The target is a cystatin domain-containing protein from peanut, Arachis hypogaea: MATPSTEIIGGWNVIKDLSSPTVTEVAIFAIEKGSTDLKLERVLHGQSQVVSGFQYLLVLSATTGNESNKYLAIVLQPANKESELIFFAPYLI

The starting design is an 85-residue minibinder: LKNLSLKERMILIGRNTYEEMKKQHPDVFKKYSDSDFFDKDGIPKIVDEFDLDVKSEEEQEKEMERFLAAFLKMMLKPLEEIAKQ

Predicted complex (target, then binder):
């Protein structure tokens, strides 16, 4: 399968509509599970994969007070089950 | 602290992300070593797949975002293997 030059593992799709309600809800879930004081500012990049449900890989900006920082998130959203936060961490460098 | 090239940023951010992944999932990553994700010089194995010569700050940030997505997908492989049990 042909992939963009930036993909290493096939089967992932780059999300074109980063502001969609679906992507926004996943991003908010990741922030709420991964932090206590962050508010989503914007999804900067995202990819999703269909398995038994969905996996999301997101690059986010979020704020605490007046400070904006960037974060990485991986969320597993199984079919008919609660979503699970797999990874959440800032990347500031 | 320093003015870093796009490549140097990929190396540093890639290392920090990998260490954080291990901290959050230590049992999964006990079976793996640095050599699964970095070459002998400590450079993430996928760096050469990215355009390191982009000029603008906006283009550099987009390339960084694509790099991080790809590197995280490599680290997802150990997590997905556990789920296939």
């Amino acid at each position: 399968m042909a992939t963009p030059s930036t993909e290493i593992i096939g089967g992932w799709n780059v999300i074109k509509d980063l502001s969609s309600p679906t992507v926004t809800e996943v991003a908010i879930f990741a922030i709420e599970k991964g932090s206590t004081d962050l508010k989503l500012e914007r999804v900067l990049h995202g990819q999703s994969q269909v398995v038994s449900g969905f996996q999301y890989l997101l690059v986010l900006s979020a704020t605490t007070g007046n400070e904006s920082n960037k974060y990485l998130a991986i969320v597993l959203q199984p079919a008919n089950k609660e979503s699970e936060l797999i990874f959440f961490a800032p990347y500031l460098i | 602290l320093k003015n870093l090239s796009l490549k140097e940023r990929m190396i540093l951010i890639g290392r920090n992300t990998y260490e954080e992944m291990k901290k959050q999932h230590p049992d999964v990553f006990k079976k793996y070593s640095d050599s699964d994700f970095f070459d002998k010089d400590g450079i993430p194995k996928i760096v050469d797949e990215f355009d390191l010569d982009v000029k603008s700050e906006e283009e550099q940030e987009k390339e960084m975002e694509r790099f991080l997505a790809a590197f995280l997908k490599m680290m997802l492989k150990p997590l997905e293997e556990i789920a296939k049990q």

The site is a largely hydrophobic face of the target's β-sheet, with Trp12 on a neighbouring loop and Tyr91 and Ile93 in the C-terminal tail. The binder's first helix lies along the target's Phe87, Ala89 and tail, while its third helix crosses His45, Gln47, Leu57, Leu72 and Ile74. None of these binders has been made or assayed, so all structures and outcomes are computed.

Each trial mutates the incumbent, the best design so far. Mutated residues always belong to the binder, and the residues they touch belong to the target.

## Trial 1: Arg9 and Arg66

Arginine 9 to glycine is paired with arginine 66 to lysine. Arg9, in the first helix, grazes the target's Ile93, while Arg66, in the third, has no regular partner on the target. By the model's reckoning, the variant is a far weaker binder than the incumbent, and it cannot be placed reliably. Glycine may destabilize the helix, but the two mutations cannot be separated.

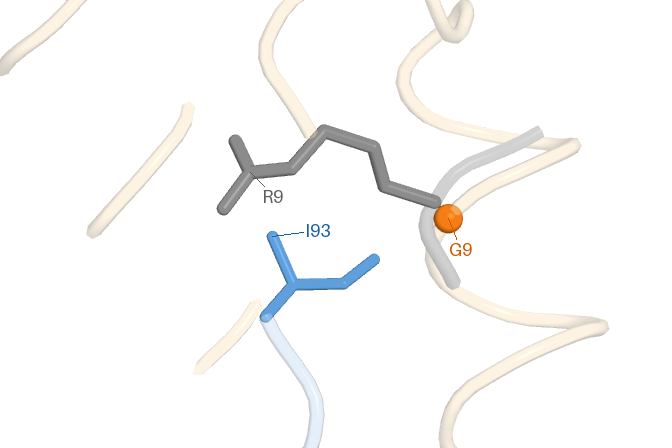
Arginine 9 to glycine beside the target's Ile93, with the old side chain gray, the new one orange and target residues blue. In every panel, a dashed line is a polar contact in that particular model; the text counts only contacts that most of the models share.

## Trial 2: Glu20 and Ala70

Glutamate 20 to methionine accompanies alanine 70 to glycine. Glu20 rests against the target's Phe87 and Ala89 from the first helix; Ala70, in the third, stays clear of the target. Against this target, the variant is predicted to bind worse than the incumbent. Its position is uncertain, leaving no contacts to interpret, though a flexible glycine within a helix is again a possible cost.

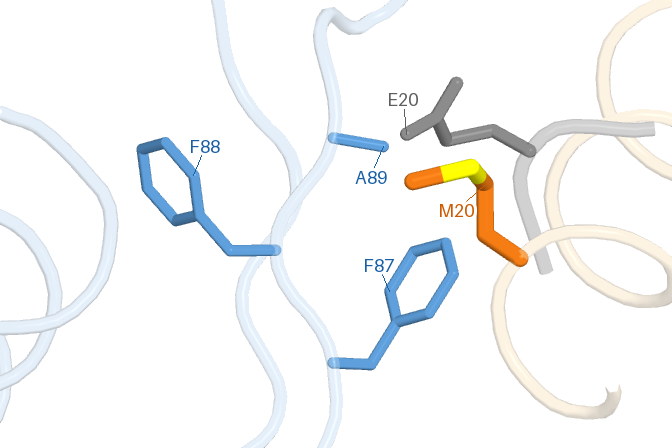
Glutamate 20 to methionine, with the target's Phe87, Phe88 and Ala89.

## Trial 3: Lys73

Lysine 73 to glutamate reverses a charge on the third helix, where the lysine lies against the target's Trp12 and hydrogen-bonds to Gln47. Predicted binding strength is lower than for the incumbent. Glu73 touches Gly10 and hydrogen-bonds to Trp12 and Gln49, but the binder shifts. Its Glu61 loses a salt bridge to the target's Lys70, and its Leu72 leaves the target's Leu72 and Phe87. The new bonds apparently do not repay that displacement.

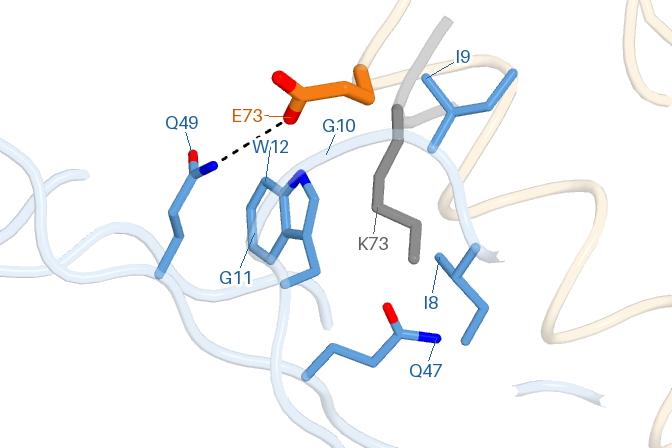
Lysine 73 to glutamate, with the target's Gly10, Trp12, Gln47 and Gln49.

## Trial 4: Leu4 and Ile46

Leucine 4 to valine and isoleucine 46 to valine shorten two loop residues. Leu4 brushes the target's Ile93, and Ile46 makes no lasting contact. On the computed evidence, the pair is a loss for binding. No dependable arrangement of the complex emerges, and such sparse original contacts do not explain the result.

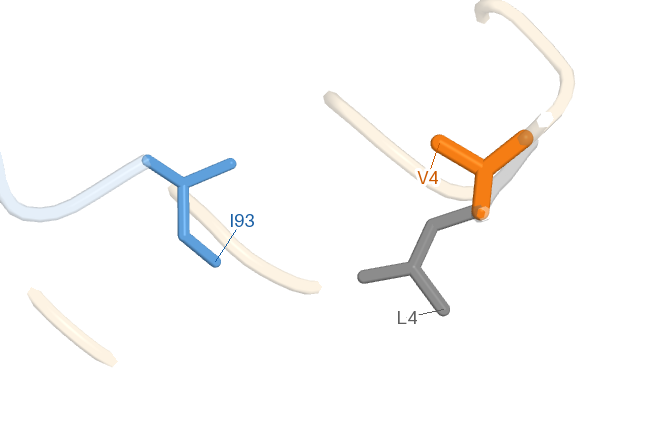
Leucine 4 to valine near the target's Ile93.

## Trial 5: Ile13 and Glu20

Isoleucine 13 to alanine joins glutamate 20 to glutamine in the first helix. Ile13 presses against the target's Tyr91 and Ile93, and Glu20 against Phe87 and Ala89. As the model reckons it, the variant is a stronger binder and becomes the incumbent, with both mutations carried forward.

Ala13 gives up its target contacts, while Gln20 keeps those of the glutamate. The binder's Asn16 gains a hydrogen bond to the backbone of the target's Pro90, and its Met64 reaches Tyr91. Less bulk may let the target's tail settle, and a neutral amide may suit the nonpolar patch, but neither effect is isolated.

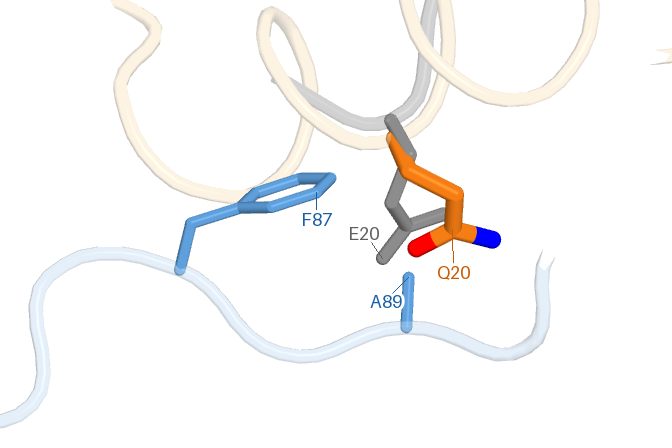
Glutamate 20 to glutamine, with the target's Phe87 and Ala89.

## Trial 6: Ala13

Alanine 13 to lysine puts a long, charged side chain where the alanine stands free of the target. The variant is expected to be a worse binder than the incumbent. Lys13 touches Ile93 and hydrogen-bonds to the backbone of Leu92 and Ile93. However, the binder's Asn16, Thr17 and Met64 lose their respective contacts with the target's Pro90, Leu72 and Tyr91. Like the earlier isoleucine, lysine may engage the tail at its neighbours' expense.

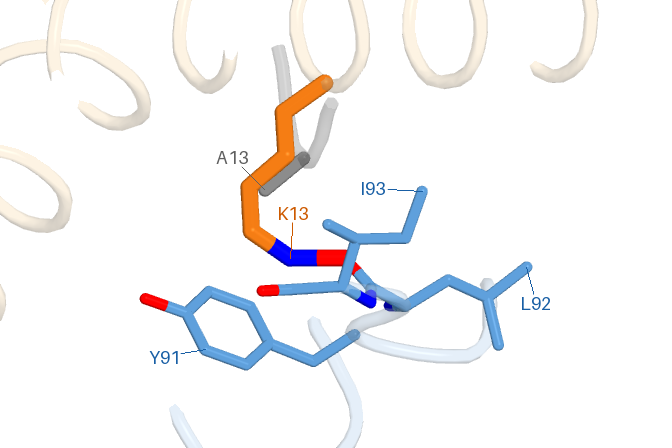
Alanine 13 to lysine, with the target's Tyr91, Leu92 and Ile93.

## Trial 7: His25 and Ala69

Histidine 25 to serine comes with alanine 69 to lysine. His25, in a loop, leans on the target's Ile86 and hydrogen-bonds to its backbone. Ala69, in the third helix, only just reaches His45, Gln47 and Leu57. Modelled binding strength falls far below the incumbent's, and the binder's placement becomes unreliable. Serine may be too short to hold Ile86, or lysine may force a charge against the sheet; both could contribute.

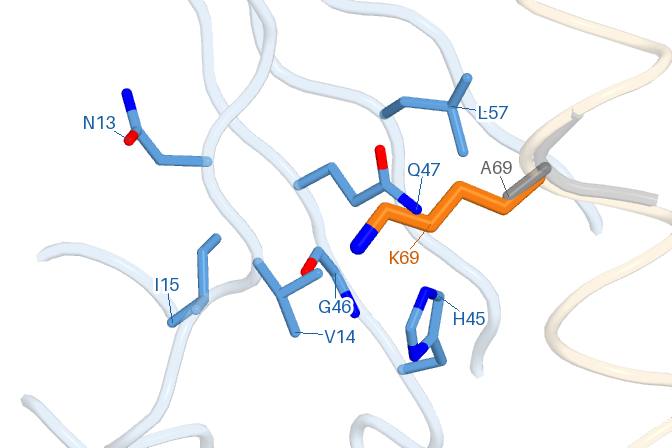
Alanine 69 to lysine, with the variant laid onto the earlier design's pose beside the target's His45, Gln47 and Leu57.

## Trial 8: Met21 and Ala69

Methionine 21 to histidine is combined with alanine 69 to glutamate. Met21, in the first helix, touches the target's Phe87, and Ala69 skims His45, Gln47 and Leu57. The prediction marks this as a large loss for binding.

His21 still meets Phe87, and Glu69 lies against Leu57 and hydrogen-bonds to Gln47. Some contacts appear elsewhere, but the binder's Asn16, Thr17 and Gln20 part from the target's Pro90, Leu72 and Phe87, respectively. Both mutations bring polar groups onto hydrophobic surface, where shedding water is probably costly.

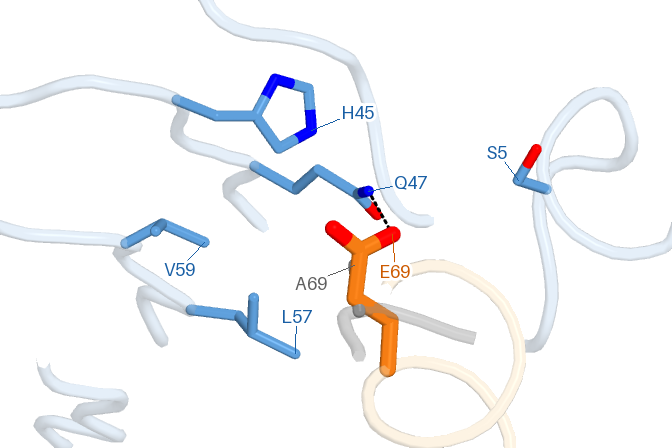
Alanine 69 to glutamate, with the target's His45, Gln47, Leu57 and Val59.

## Trial 9: Val28

Valine 28 to alanine alters the second helix, at a position with no persistent target contact. By the model's estimate, the variant is a stronger binder than the incumbent, and Ala28 is carried forward. It too stays away from the target, so contacts do not explain the gain. Alanine's greater preference for helices may help the binder's own fold.

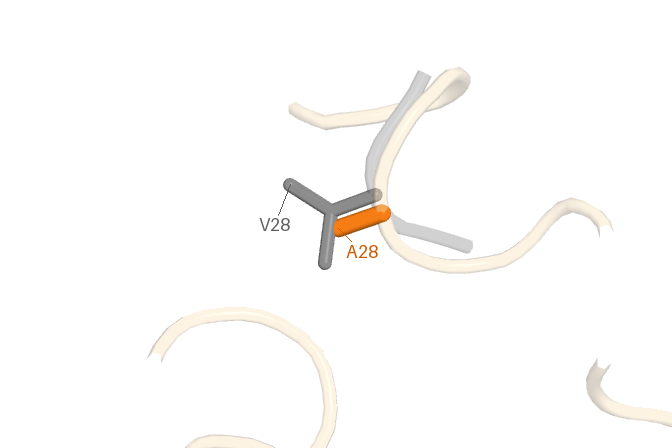
Valine 28 to alanine, with no target residue close enough to be drawn.

## Trial 10: Leu72

Leucine 72 to alanine trims a third-helix side chain that nestles among the target's Leu57, Leu72, Ile74 and Phe87. For this target, the variant is predicted to be about as good a binder as the incumbent, which is retained. Ala72 only grazes the target's Leu57, Leu72 and Ile74, and the binder's Thr17, His25 and Met64 also lose some packing. The contacts do not explain this tolerance, but they show that a well-surrounded residue need not be indispensable.

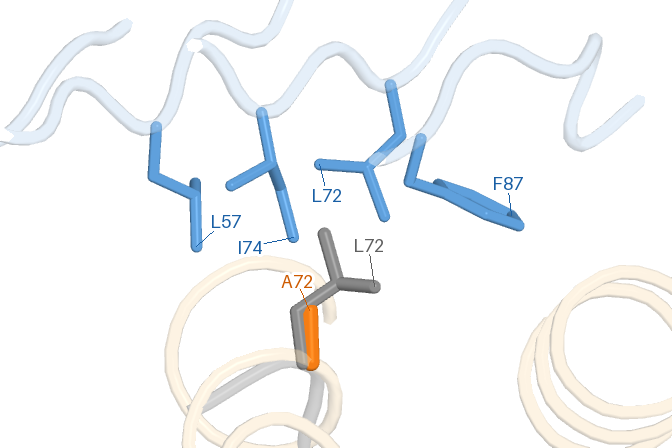
Leucine 72 to alanine, with the target's Leu57, Leu72, Ile74 and Phe87.

## Trial 11: Lys73 and Leu76

Lysine 73 to tyrosine and leucine 76 to arginine change neighbouring turns of the third helix. Both original residues touch the target's Trp12; Lys73 also bonds to Gln47, and Leu76 meets Ile74. Computed binding strength is lower than for the incumbent. Both replacements keep Trp12, and Tyr73 adds Leu57, but neither preserves the original link to Gln47 or Ile74. Either loss may matter, and arginine's charge seems a poor match for a hydrophobic surface.

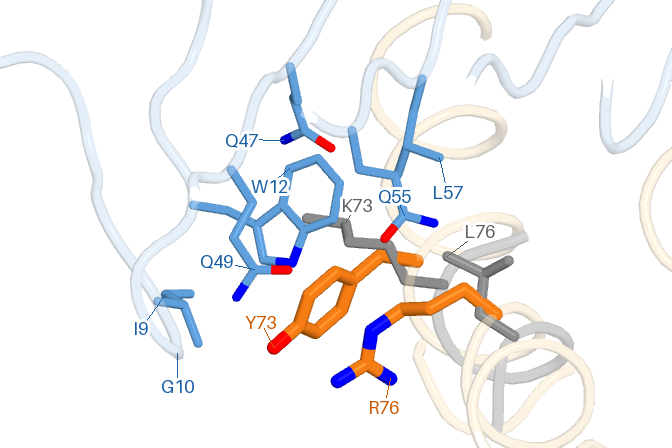
Lysine 73 to tyrosine and leucine 76 to arginine, with the target's Trp12, Gln47, Gln55 and Leu57.

## Trial 12: Gln24

Glutamine 24 to asparagine removes one methylene from a first-helix residue that lies on the target's Phe87 and hydrogen-bonds to the backbone of Phe88. The calculation counts this as a loss for binding. Asn24 makes only glancing contact with those residues, and the hydrogen bond is gone. The amide evidently needs glutamine's length to reach the strand.

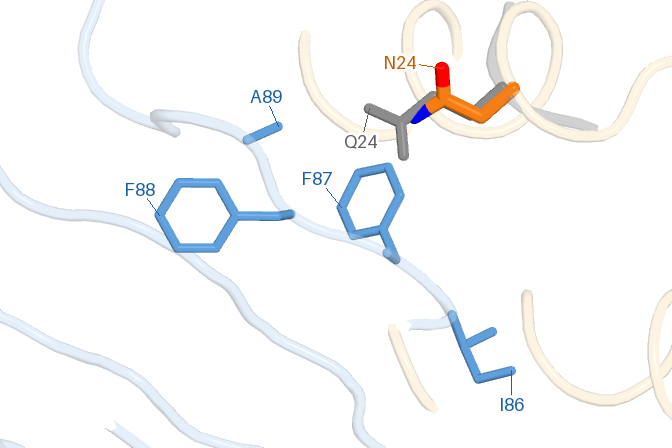
Glutamine 24 to asparagine, with the target's Ile86, Phe87, Phe88 and Ala89.

## Trial 13: Ala69 and Pro78

Alanine 69 to isoleucine and proline 78 to alanine both fall in the third helix. Ala69 lightly touches the target's His45, Gln47 and Leu57, while Pro78 has no regular target partner. In the model's judgement, the variant is a stronger binder than the incumbent, and both mutations are carried forward.

Ile69 sits firmly against His45 and Leu57, and Ala78 remains outside the interface. The binder's Lys73 now reaches Leu57, its Leu76 meets Gln55, and its Glu80 hydrogen-bonds to Gln55. A few contacts lapse, including the bond from the binder's Asn16 to Pro90. Isoleucine plausibly fills spare room, while removing proline may let the helix lie closer along the sheet; their shares are unknown.

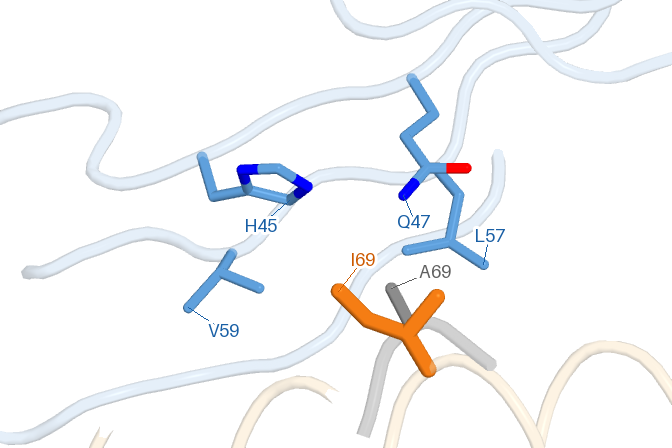
Alanine 69 to isoleucine, with the target's His45, Gln47, Leu57 and Val59.

## Trial 14: Glu65

Glutamate 65 to asparagine shortens and neutralizes a third-helix side chain resting on the target's His45. The variant is predicted to be a much worse binder than the incumbent. Asn65 still touches His45, and the binder's Leu72 loses the target's Leu57, although its Thr17 and Ile69 gain contacts. These modest shifts hardly explain so large a drop. The missing charge or asparagine's weak helix preference may be responsible.

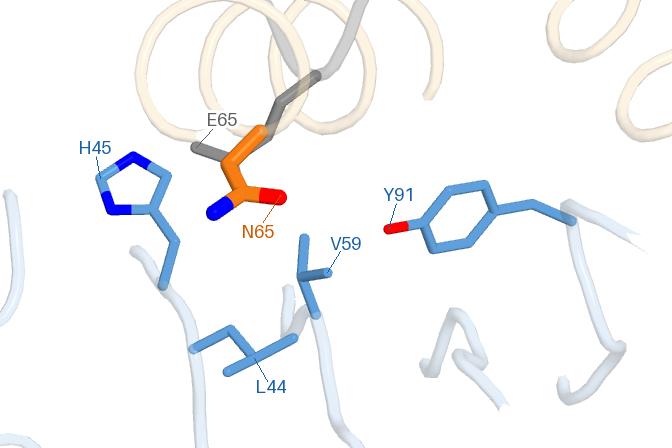
Glutamate 65 to asparagine, with the target's Leu44, His45, Val59 and Tyr91.

## Trial 15: Leu72 and Lys73

Leucine 72 to proline is paired with lysine 73 to glutamate. The leucine meets the target's Leu57, Leu72, Ile74 and Phe87; the lysine touches Trp12 and Leu57 and bonds to Gln47. Expected binding strength is far lower than for the incumbent.

Pro72 keeps only the target's Leu72, and Glu73 lies against Ile9 and Trp12 without the Gln47 bond. The binder's Glu65 gains a salt bridge to Lys70. Glu73 was already unfavorable alone, and since alanine is tolerated at 72, any added cost from proline probably reflects a distorted helix.

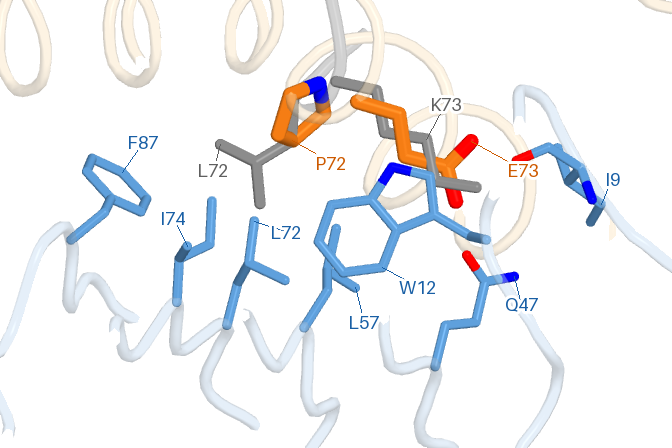
Leucine 72 to proline and lysine 73 to glutamate, with the target's Trp12, Gln47, Leu57, Leu72, Ile74 and Phe87.

## Trial 16: Leu68 and Ile69

Leucine 68 to glutamate and isoleucine 69 to threonine make the third helix more polar. Leu68 adjoins the target's Tyr91, and Ile69 covers His45 and Leu57. As modelled, the pair is a loss for binding. Glu68 stays beside Tyr91, while Thr69 keeps Leu57 but loses His45. Reduced hydrophobic cover is a likely cause, though it cannot be assigned to either mutation alone.

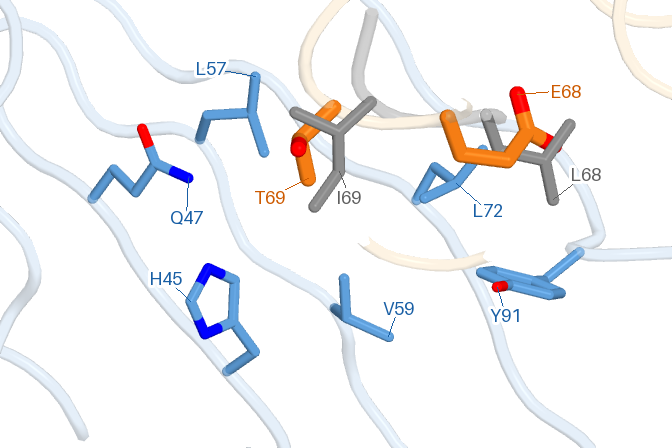
Leucine 68 to glutamate and isoleucine 69 to threonine, with the target's His45, Leu57 and Tyr91.

## Trial 17: Gln20

Glutamine 20 to tyrosine introduces a ring where the glutamine contacts the target's Phe87 and Ala89. By the model's reckoning, the variant binds about as well as the incumbent, which stays in place. Tyr20 keeps both contacts and extends to Pro90. This edge of the site seems to have room for a ring without rewarding it.

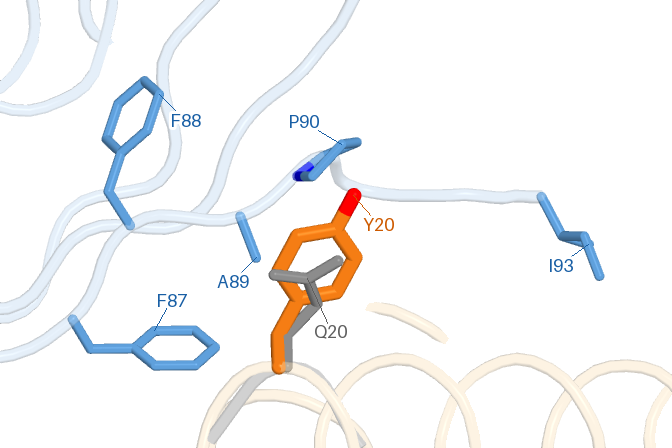
Glutamine 20 to tyrosine, with the target's Phe87, Ala89 and Pro90.

## Trial 18: Thr17 and Gln24

Threonine 17 to glycine accompanies glutamine 24 to serine. Both first-helix residues touch the target's Phe87, and Gln24 also bonds to the Phe88 backbone. On this target, the variant is computed to be a worse binder than the incumbent. Gly17 scarcely reaches Phe87, Ser24 merely brushes Ile86, and the binder's Ile69 loses His45. The result fits the need for length at position 24, although glycine may also contribute.

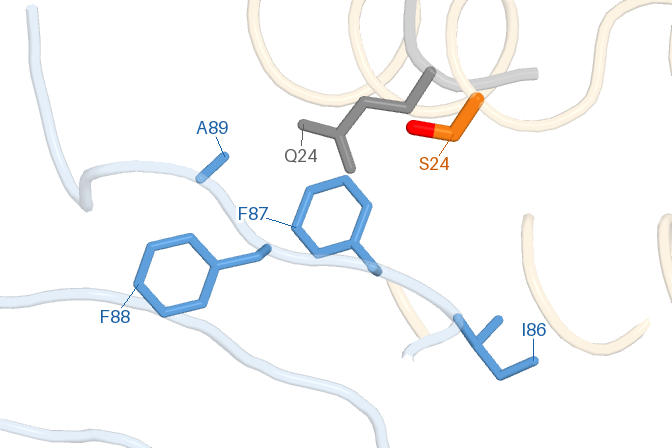
Glutamine 24 to serine, with the target's Ile86, Phe87, Phe88 and Ala89.

## Trial 19: Glu65

Glutamate 65 to methionine replaces the acid beside the target's His45 with a nonpolar chain of similar length. Predicted binding strength is lower than for the incumbent, even though Met65 keeps His45 and adds Val59. Methionine suits helices, so the lost negative charge is the simplest explanation shared with asparagine. It may complement the target's nearby His45 and Lys70, though the incumbent shows no salt bridge from this position.

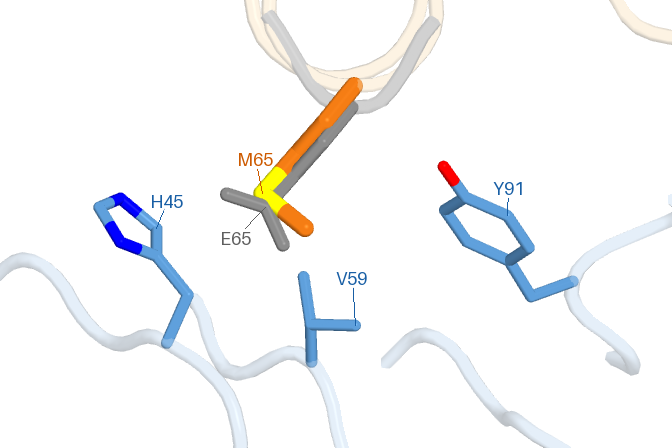
Glutamate 65 to methionine, with the target's His45, Val59 and Tyr91.

## What the target asks of a binder

The best design comes from trial 13 and carries Ala13, Gln20, Ala28, Ile69 and Ala78. It is predicted to bind far better than the starting design, with a confidently modelled interface.

Its sequence is: LKNLSLKERMILAGRNTYEQMKKQHPDAFKKYSDSDFFDKDGIPKIVDEFDLDVKSEEEQEKEMERFLIAFLKMMLKALEEIAKQ

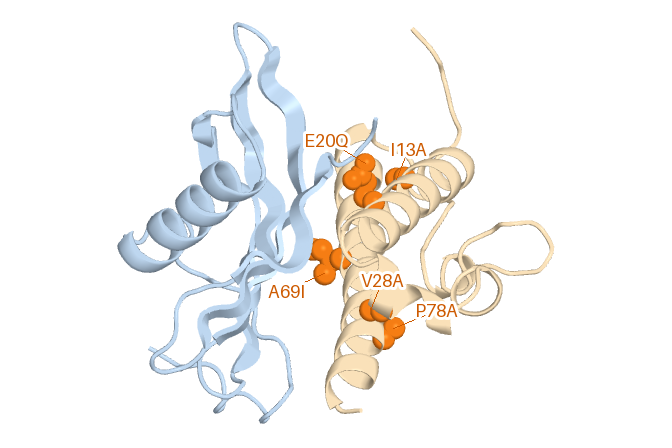
The whole final complex, with the target pale blue, the binder pale orange and side chains that differ from the start as orange spheres.

Along the first helix and its following loop, the binder's Thr17, Gln20, Met21 and Gln24 cover the target's Phe87, while Gln24 and His25 hydrogen-bond to the backbone of Phe88 and Ile86. The predictions favor glutamine's reach at 24 and a small residue at 13, and they accept glutamine or tyrosine at 20.

On the third helix, they favor glutamate at 65 beside the target's His45, and lysine at 73 against Trp12 and Gln47. They also lean toward hydrophobic side chains at 68, 69 and 76, facing Tyr91, Leu57 and Ile74 respectively, though that evidence comes from paired mutations. Position 72 accepts leucine or alanine, and the binder's Glu80 extends the interface to Gln55. Away from the target, alanine is favored at 28 and possibly at 78.

The predictions discourage shortening Gln24, neutralizing Glu65 and reversing the charge of Lys73. With less certainty, they argue against charge at 69 and against glycine or proline within the helices. Added contacts alone are a poor guide, since several variants gain them while their predicted binding weakens.